The target was a type II toxin-antitoxin system RelE/ParE family toxin from Gammaproteobacteria.

Target sequence: MASYELKWKPSASRELRHLPPPVIASLTTLIEGLKDNPHPSGAKKMTGMQDIWRVREGDYRVVYRISGTILTVEIIRVGHRREIYR

Starting binder sequence: SRLRRKARRALRRFLKAAEKELRANPGDDDAIDQALFDLSQVRDSLIEALEEEFPGVSPAEIEAVVDEFADEAKDAIFALDDEQRRRLRAQQ

Predicted structure:
Amino acid sequence: MASYELKWKPSASRELRHLPPPVIASLTTLIEGLKDNPHPSGAKKMTGMQDIWRVREGDYRVVYRISGTILTVEIIRVGHRREIYR
Amino acid sequence: SRLRRKARRALRRFLKAAEKELRANPGDDDAIDQALFDLSQVRDSLIEALEEEFPGVSPAEIEAVVDEFADEAKDAIFALDDEQRRRLRAQQ
Repeated sequence: MASYELKWKPSASRELRHLPPPVIASLTTLIEGLKDNPHPSGAKKMTGMQDIWRVREGDYRVVYRISGTILTVEIIRVGHRREIYR
Repeated sequence: SRLRRKARRALRRFLKAAEKELRANPGDDDAIDQALFDLSQVRDSLIEALEEEFPGVSPAEIEAVVDEFADEAKDAIFALDDEQRRRLRAQQ
């Protein structure tokens, strides 16, 4: 039904571009899917901060914020699970 | 130093609580990701608190001291996860 608009923190865009090309392709597909479903199977809502979510693919993670009021998904961080939560 | 002792105590207290949660949820990627996310929040909050308590110490020194113990906690979390996954496989 409603489609979400993607917004990117500039740092998240840079993080994505610096990943291996197969990972870029896979995560791009995952992230684009958030526009139609921001709560895909396996998504986790992080506790401790408002409306922060994480999806994963292999050892890689995408951290994003959802606003249902303005129908926006903001991509905050993208990276390997060992690096992304710093 | 008092700065160093406070940073160590805070992050080791966090780690003890995180390890308890991880032992209750062995091999759980959501639990690991939550613990790592919480560590980042605790790190940031601790730096802010120590900057206020120790205004004569440079922010860079405070960050370095906190990160010494935050890095230890991160390594311990991953070491526990690795051990738990080995044990789960051995139970096959």

Nothing was measured at the bench: all structures and effects on binding were computed.

The first mutant was A60G/K74F/F78Y, all in binder helix 3. A60 had no lasting target contact, K74 hydrogen-bonded to the backbone of target R82, and F78 lay against target R81 and R82. The predicted outcome was an improvement in binding, and this mutant became the parent sequence. F74 rested against target Y85 and R86, while Y78 touched R82 and R86 and bonded to the R82 backbone. Binder D71 and D75 gained salt bridges to R86, as did binder D82 to R82. The aromatic rings may have helped seat the helix, though no single replacement could yet be credited.

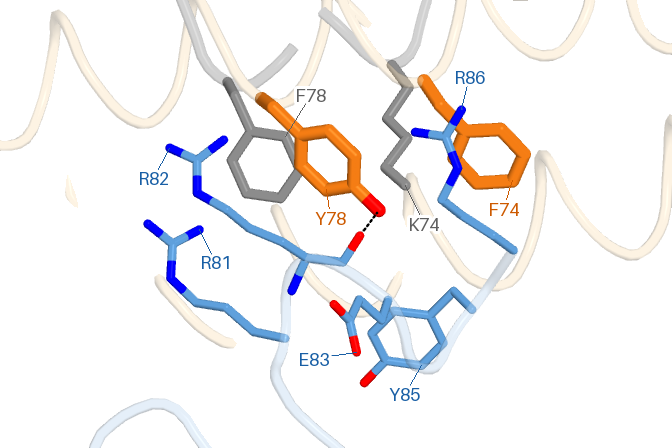
K74F and F78Y near target R81, R82, Y85 and R86, with old side chains in gray, new ones in orange and target residues in blue. These views use one predicted model apiece and draw its polar contacts as dashes; some don't hold up in repeat predictions, and the text doesn't count them.

Q34T/D38Q altered binder helix 2. Q34 had lain against target K44 and T47, hydrogen-bonding to both the backbone and side chain of T47, whereas D38 only grazed T47. The mutant was expected to bind far less tightly than the parent sequence. T34 merely brushed K44, and Q38 found no steady partner. Threonine was probably too short to reproduce the glutamine's bonds, although D38Q may have contributed.

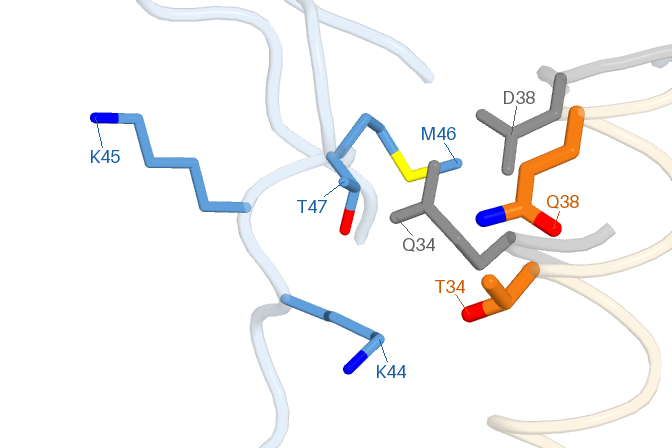
Q34T and D38Q beside target K44, M46 and T47.

S40W replaced a helix 2 serine that hydrogen-bonded to the backbone of target Y85. The forecast was worse binding. W40 leaned on Y85 without that bond, and binder D33 lost its own hydrogen bond to Y85. The bulky ring apparently did not repay the polar contacts it displaced.

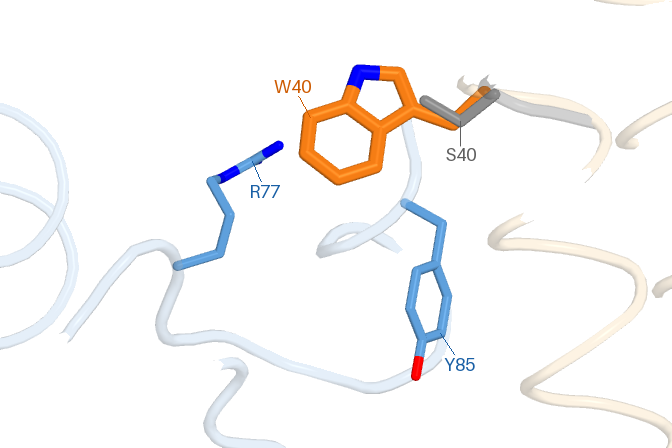
S40W with target R77 and Y85.

Q34E returned to the glutamine that contacted target K44 and T47, exchanging its amide for a carboxylate. With this replacement, the target was predicted to be held much more weakly. E34 kept a hydrogen bond to T47 but lost the backbone bond and the K44 contact. Glutamate matches glutamine in length but cannot donate a hydrogen bond, which may explain why it failed to substitute even beside a lysine.

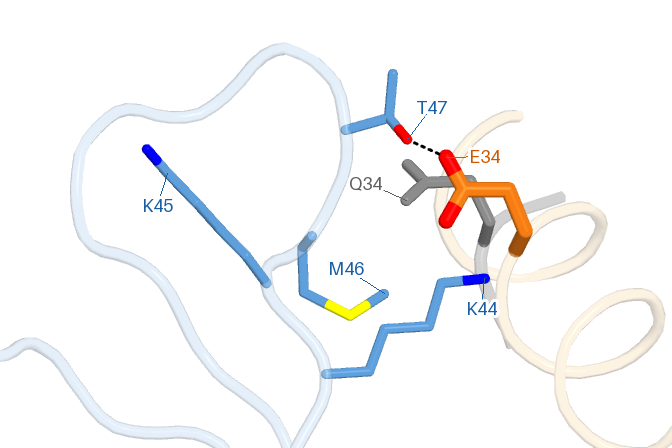
Q34E alongside target K44, K45, M46 and T47.

Q34E/F74W combined that replacement with a larger ring at binder position 74, where phenylalanine touched target Y85 and R86. Modelled affinity sank far below that of the parent sequence. E34 again lacked the backbone bond, and W74 contacted only R86. Since Q34E was already costly alone, tryptophan's own effect remained unclear.

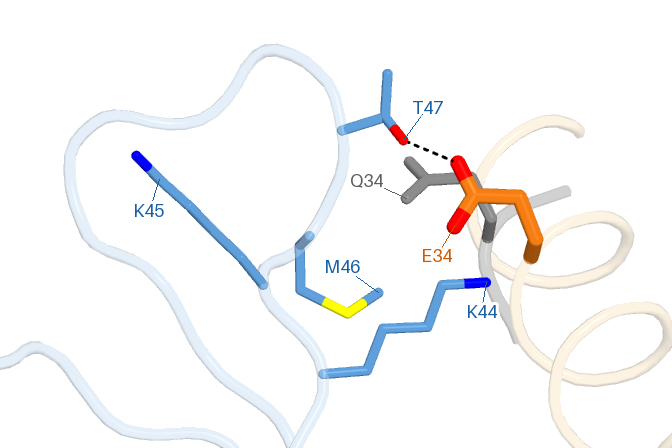
Q34E with the target loop from K44 to T47.

F74K restored the original lysine in place of the ring lying against target Y85 and R86. Predicted recognition of the target was much poorer. K74 held no steady contact, and the salt bridge from binder D71 to R86 disappeared. This isolated the value of F74 in the parent sequence: a flat, neutral ring probably suited the tyrosine and arginine better than a flexible positive chain.

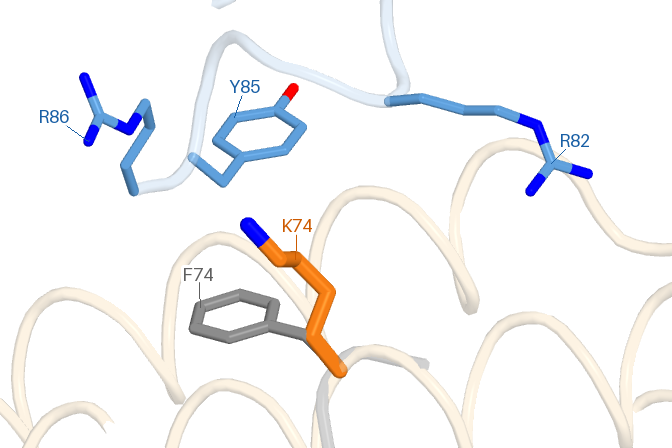
F74K near target R82, Y85 and R86.

Y78P replaced the helix 3 tyrosine that touched target R82 and R86 and bonded to the R82 backbone. The computed result was a decline in binding. P78 made only glancing contact with R82. Proline lacks tyrosine's reach and hydroxyl, and it also tends to distort helices, so either effect could have been responsible.

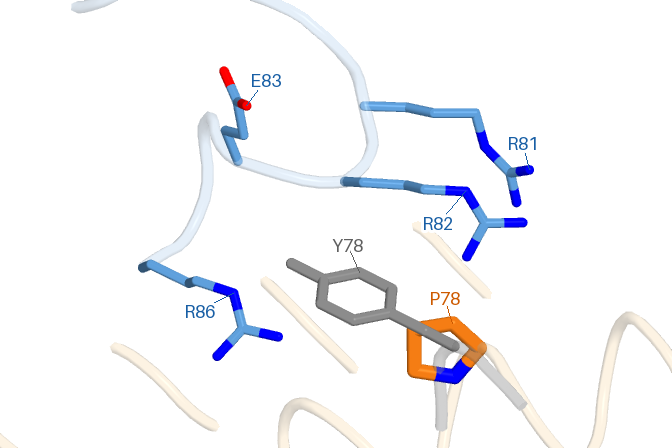
Y78P among target R81, R82, E83 and R86.

D29G/D30Y removed neighbouring acids from binder helix 2. D29 had formed a salt bridge with target R56, while D30 paired with R54 and R56 and touched K44. This mutant was expected to bind much less tightly than the parent sequence. It could not be placed reliably on the target, so its contacts were unknown. Lost charge complementarity with the arginine-bearing strands was a plausible cause.

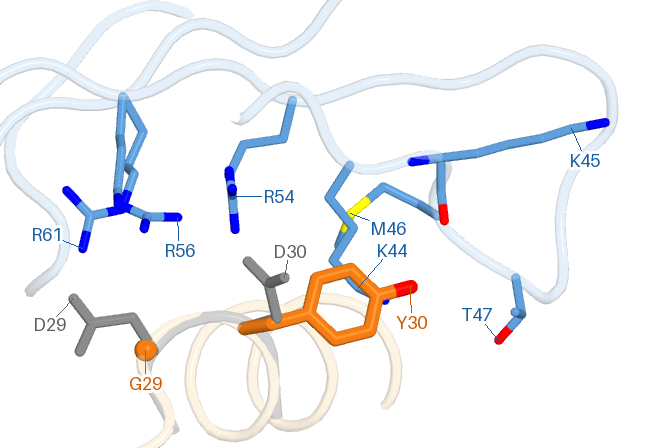
D29G and D30Y, laid onto the parent sequence's pose, near target K44, R54 and R56.

D33V/L36M/R85Y changed helices 2 and 3. D33 had formed salt bridges with target R54 and R61 and a hydrogen bond with target Y85, which L36 also touched. Binder R85 paired with target D59 but sat near the like charges of R61 and R81. The prediction was far worse binding. No dependable arrangement of the complex emerged. Burying valine where an acid had balanced arginines was a likely problem, but the replacements could not be separated.

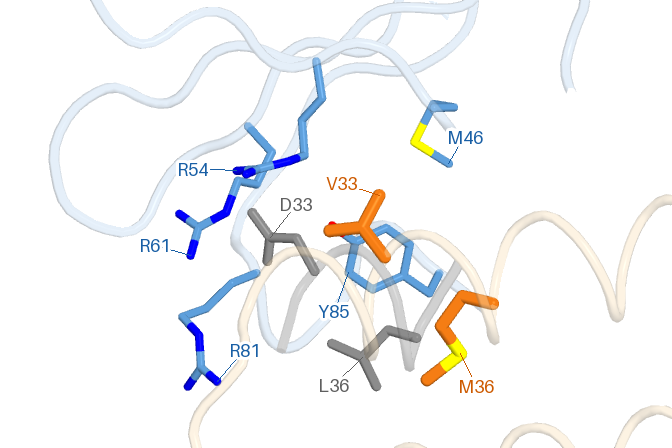
D33V and L36M with target R54, R61 and Y85.

D81G removed the helix 3 side chain that formed a salt bridge with target R81. The modelled hold on the target became much weaker. G81 had no lasting contact, and binder D33 and Q34 also lost some of theirs. The missing charge pair probably mattered, and glycine may additionally have loosened the helix.

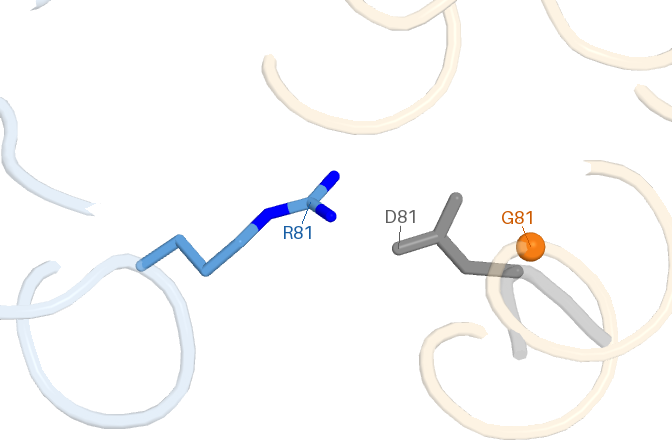
D81G opposite target R81.

D29W/D38R/D81E replaced binder aspartates that had, respectively, paired with target R56, grazed T47 and paired with R81. Predicted affinity fell below that of the parent sequence. E81 preserved its salt bridge and R38 still grazed T47, but W29 only skimmed R56. The lost acid at position 29 was a reasonable suspect, as was adding arginine near an already positive surface.

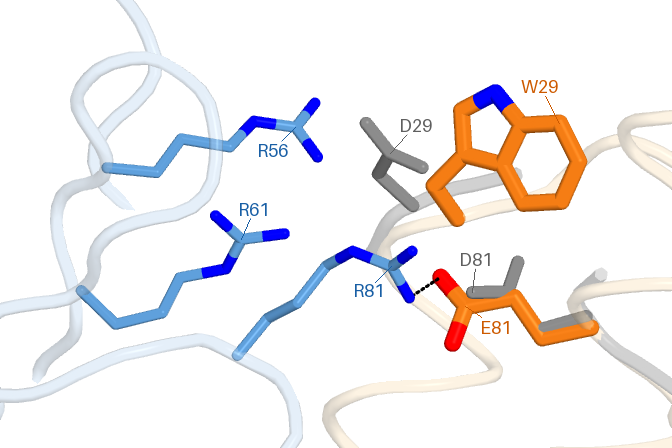
D29W and D81E with target R56, R61 and R81.

L36S put a small polar residue in place of a helix 2 leucine resting against target Y85. Recognition of the target was predicted to be better, and this mutant became the parent sequence. S36 still touched Y85, binder S40 now lay against it too, and binder D29 gained a salt bridge to target R61. The smaller side chain may have let the helix settle differently. However, binder D33 and Y78 lost hydrogen bonds, so the contacts did not fully explain the gain.

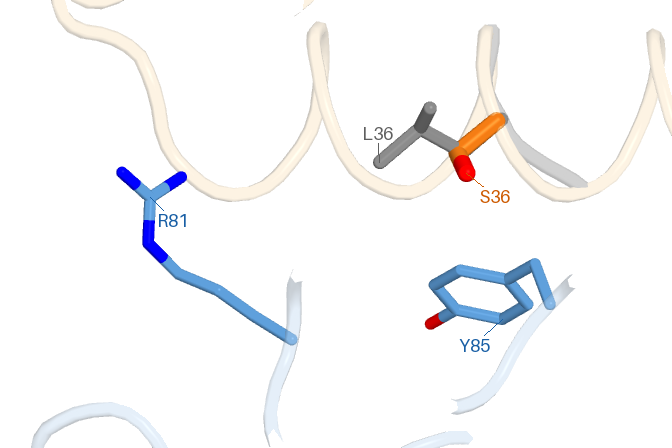
L36S beside target R81 and Y85.

Q34N shortened by one methylene the binder glutamine that touched target K44 and bonded to T47. The predicted outcome was a steep decline in binding. N34 made only faint contact with either residue, and the hydrogen bonds were gone. Together with Q34E, this suggested that the site needed both the amide and the length of glutamine.

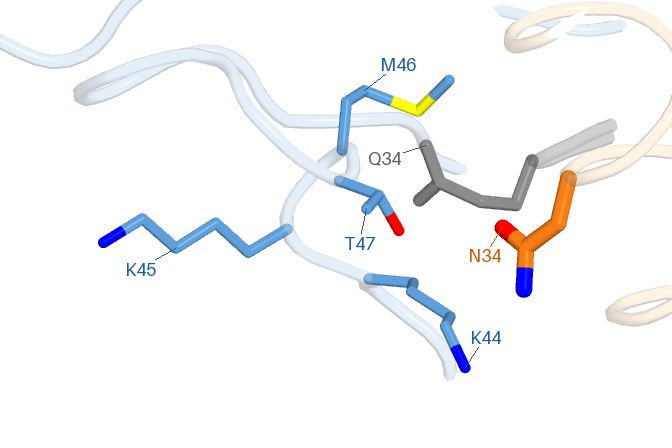
Q34N facing target K44, M46 and T47.

K6L/E19R/F74G changed two helix 1 residues with no steady target contact, along with the phenylalanine against target Y85 and R86. The mutant was expected to bind far less tightly than the parent sequence. None of the new residues engaged the target. Loss of the ring was the most direct explanation, though helix 1 could have affected the fold.

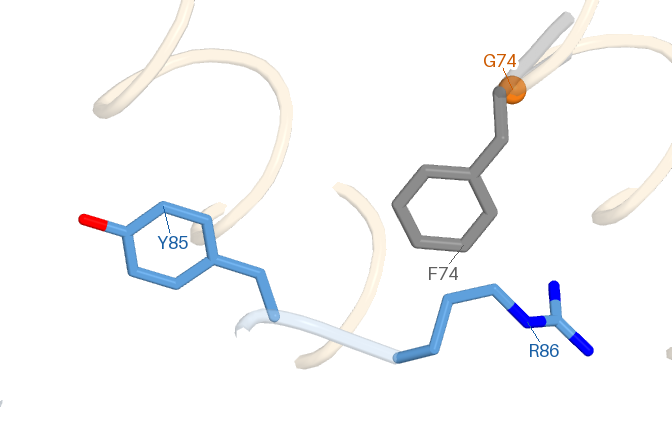
F74G with target Y85 and R86.

D29Y/D30Y/D71V replaced acids in binder helices 2 and 3. D29 had paired with target R56 and R61, D30 with R54, and D71 with R86. The forecast was much worse binding. The complex had no trustworthy geometry from which to read contacts. As with D29G/D30Y, neutral side chains probably could not stand in for carboxylates facing arginines.

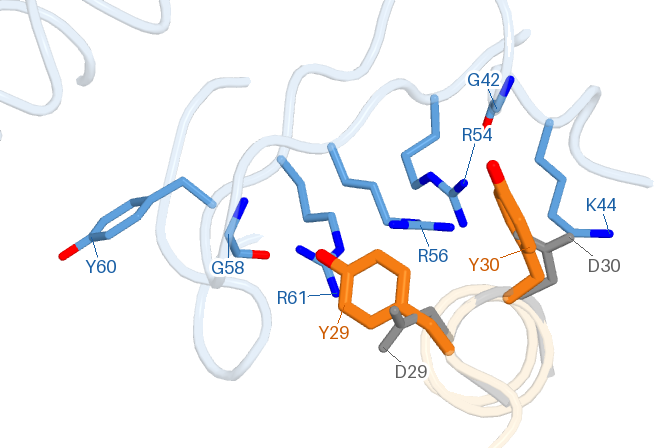
D29Y and D30Y, laid onto the parent sequence's pose, near target K44, R54, R56 and R61.

F14Q/Q41L changed a helix 1 phenylalanine with no lasting target contact and a helix 2 glutamine lying against target M49. The target was predicted to be held more tightly, and this mutant became the parent sequence. L41 covered both G48 and M49, while Q14 made no steady contact and binder S40 lost its contacts with target Y85. Leucine plausibly suited the nonpolar methionine better, although an indirect contribution from F14Q could not be excluded.

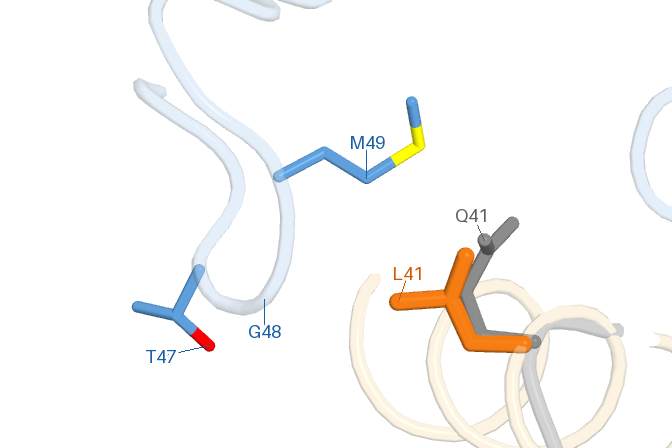
Q41L next to target T47, G48 and M49.

F74G was then made alone, removing the binder ring from target Y85 and R86. Computed affinity dropped far below that of the parent sequence. G74 had no steady contact, and no other contacts changed. Losing this side chain was thus costly without any helix 1 replacement, probably through lost packing and perhaps through added helix flexibility.

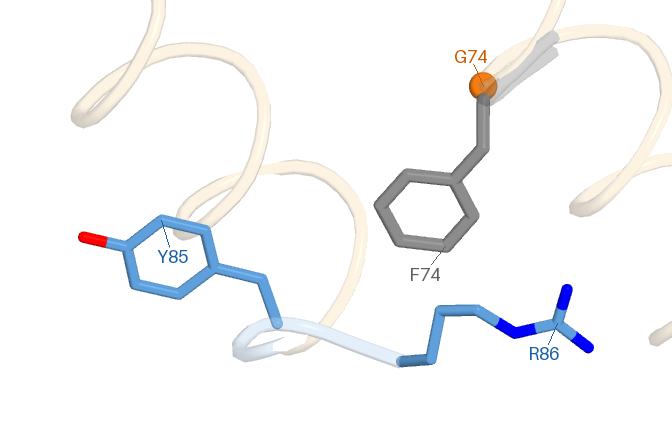
F74G across from target Y85 and R86.

D33I/F74A replaced the binder acid that paired with target R54 and R61, together with the ring against Y85 and R86. Predicted recognition of the target was much poorer. The binder's position on the target was too uncertain to interpret. Isoleucine could not offset the arginines' charge, and alanine could not cover the ring's surface, so both probably contributed.

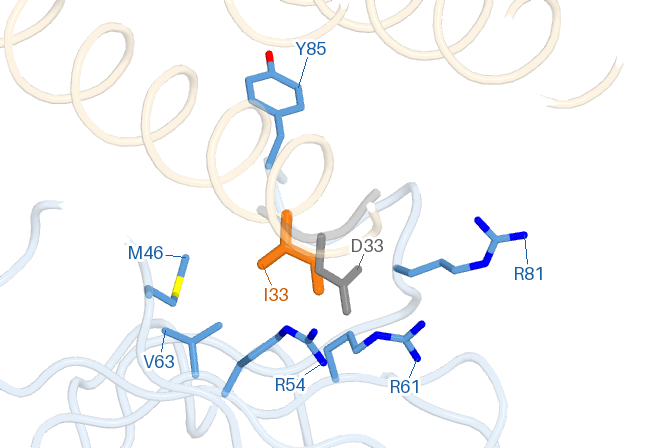
D33I among target M46, R54, R61 and Y85.

The best design carried F14Q/L36S/Q41L/A60G/K74F/F78Y. It was predicted to bind far better than the starting binder, with a confidently modelled interface.

Final binder sequence: SRLRRKARRALRRQLKAAEKELRANPGDDDAIDQASFDLSLVRDSLIEALEEEFPGVSPGEIEAVVDEFADEAFDAIYALDDEQRRRLRAQQ

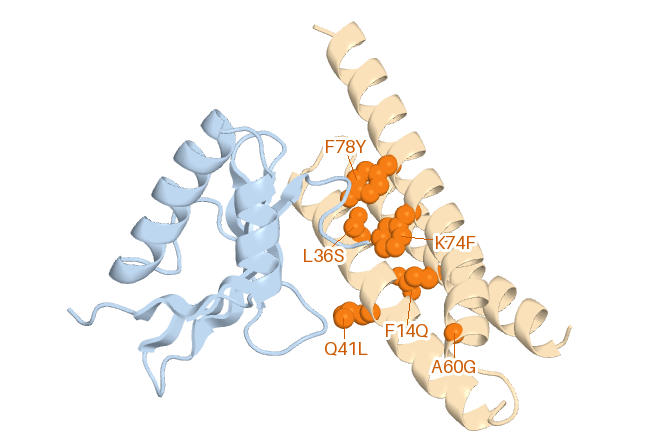
The final complex, with the target in pale blue, the binder in pale orange and side chains that differ from the start as orange spheres.

Overall, the predictions favored a binder that met this arginine-rich target with acids. On helix 2, D29, D30 and D33 paired with target R54, R56 and R61. On helix 3, D71 and D75 paired with target R86, D81 with R81, and D82 with R82. Among these, only position 81 was changed alone, so the evidence for the others came from contacts and combined replacements.

The predictions also favored glutamine at binder position 34 for hydrogen bonding to target T47, and phenylalanine at 74 against target Y85 and R86. Around these, the best design kept small serines at 36 and 40, tyrosine at 78 beside target R82, and leucine at 41 against target G48 and M49. Binder F37, never varied, lay against target M46, M49, I52 and Y85. The changes to avoid, by these predictions, were neutralizing the interface acids, shortening or charging Q34, putting lysine or glycine at 74, and introducing tryptophan at 40 or proline at 78.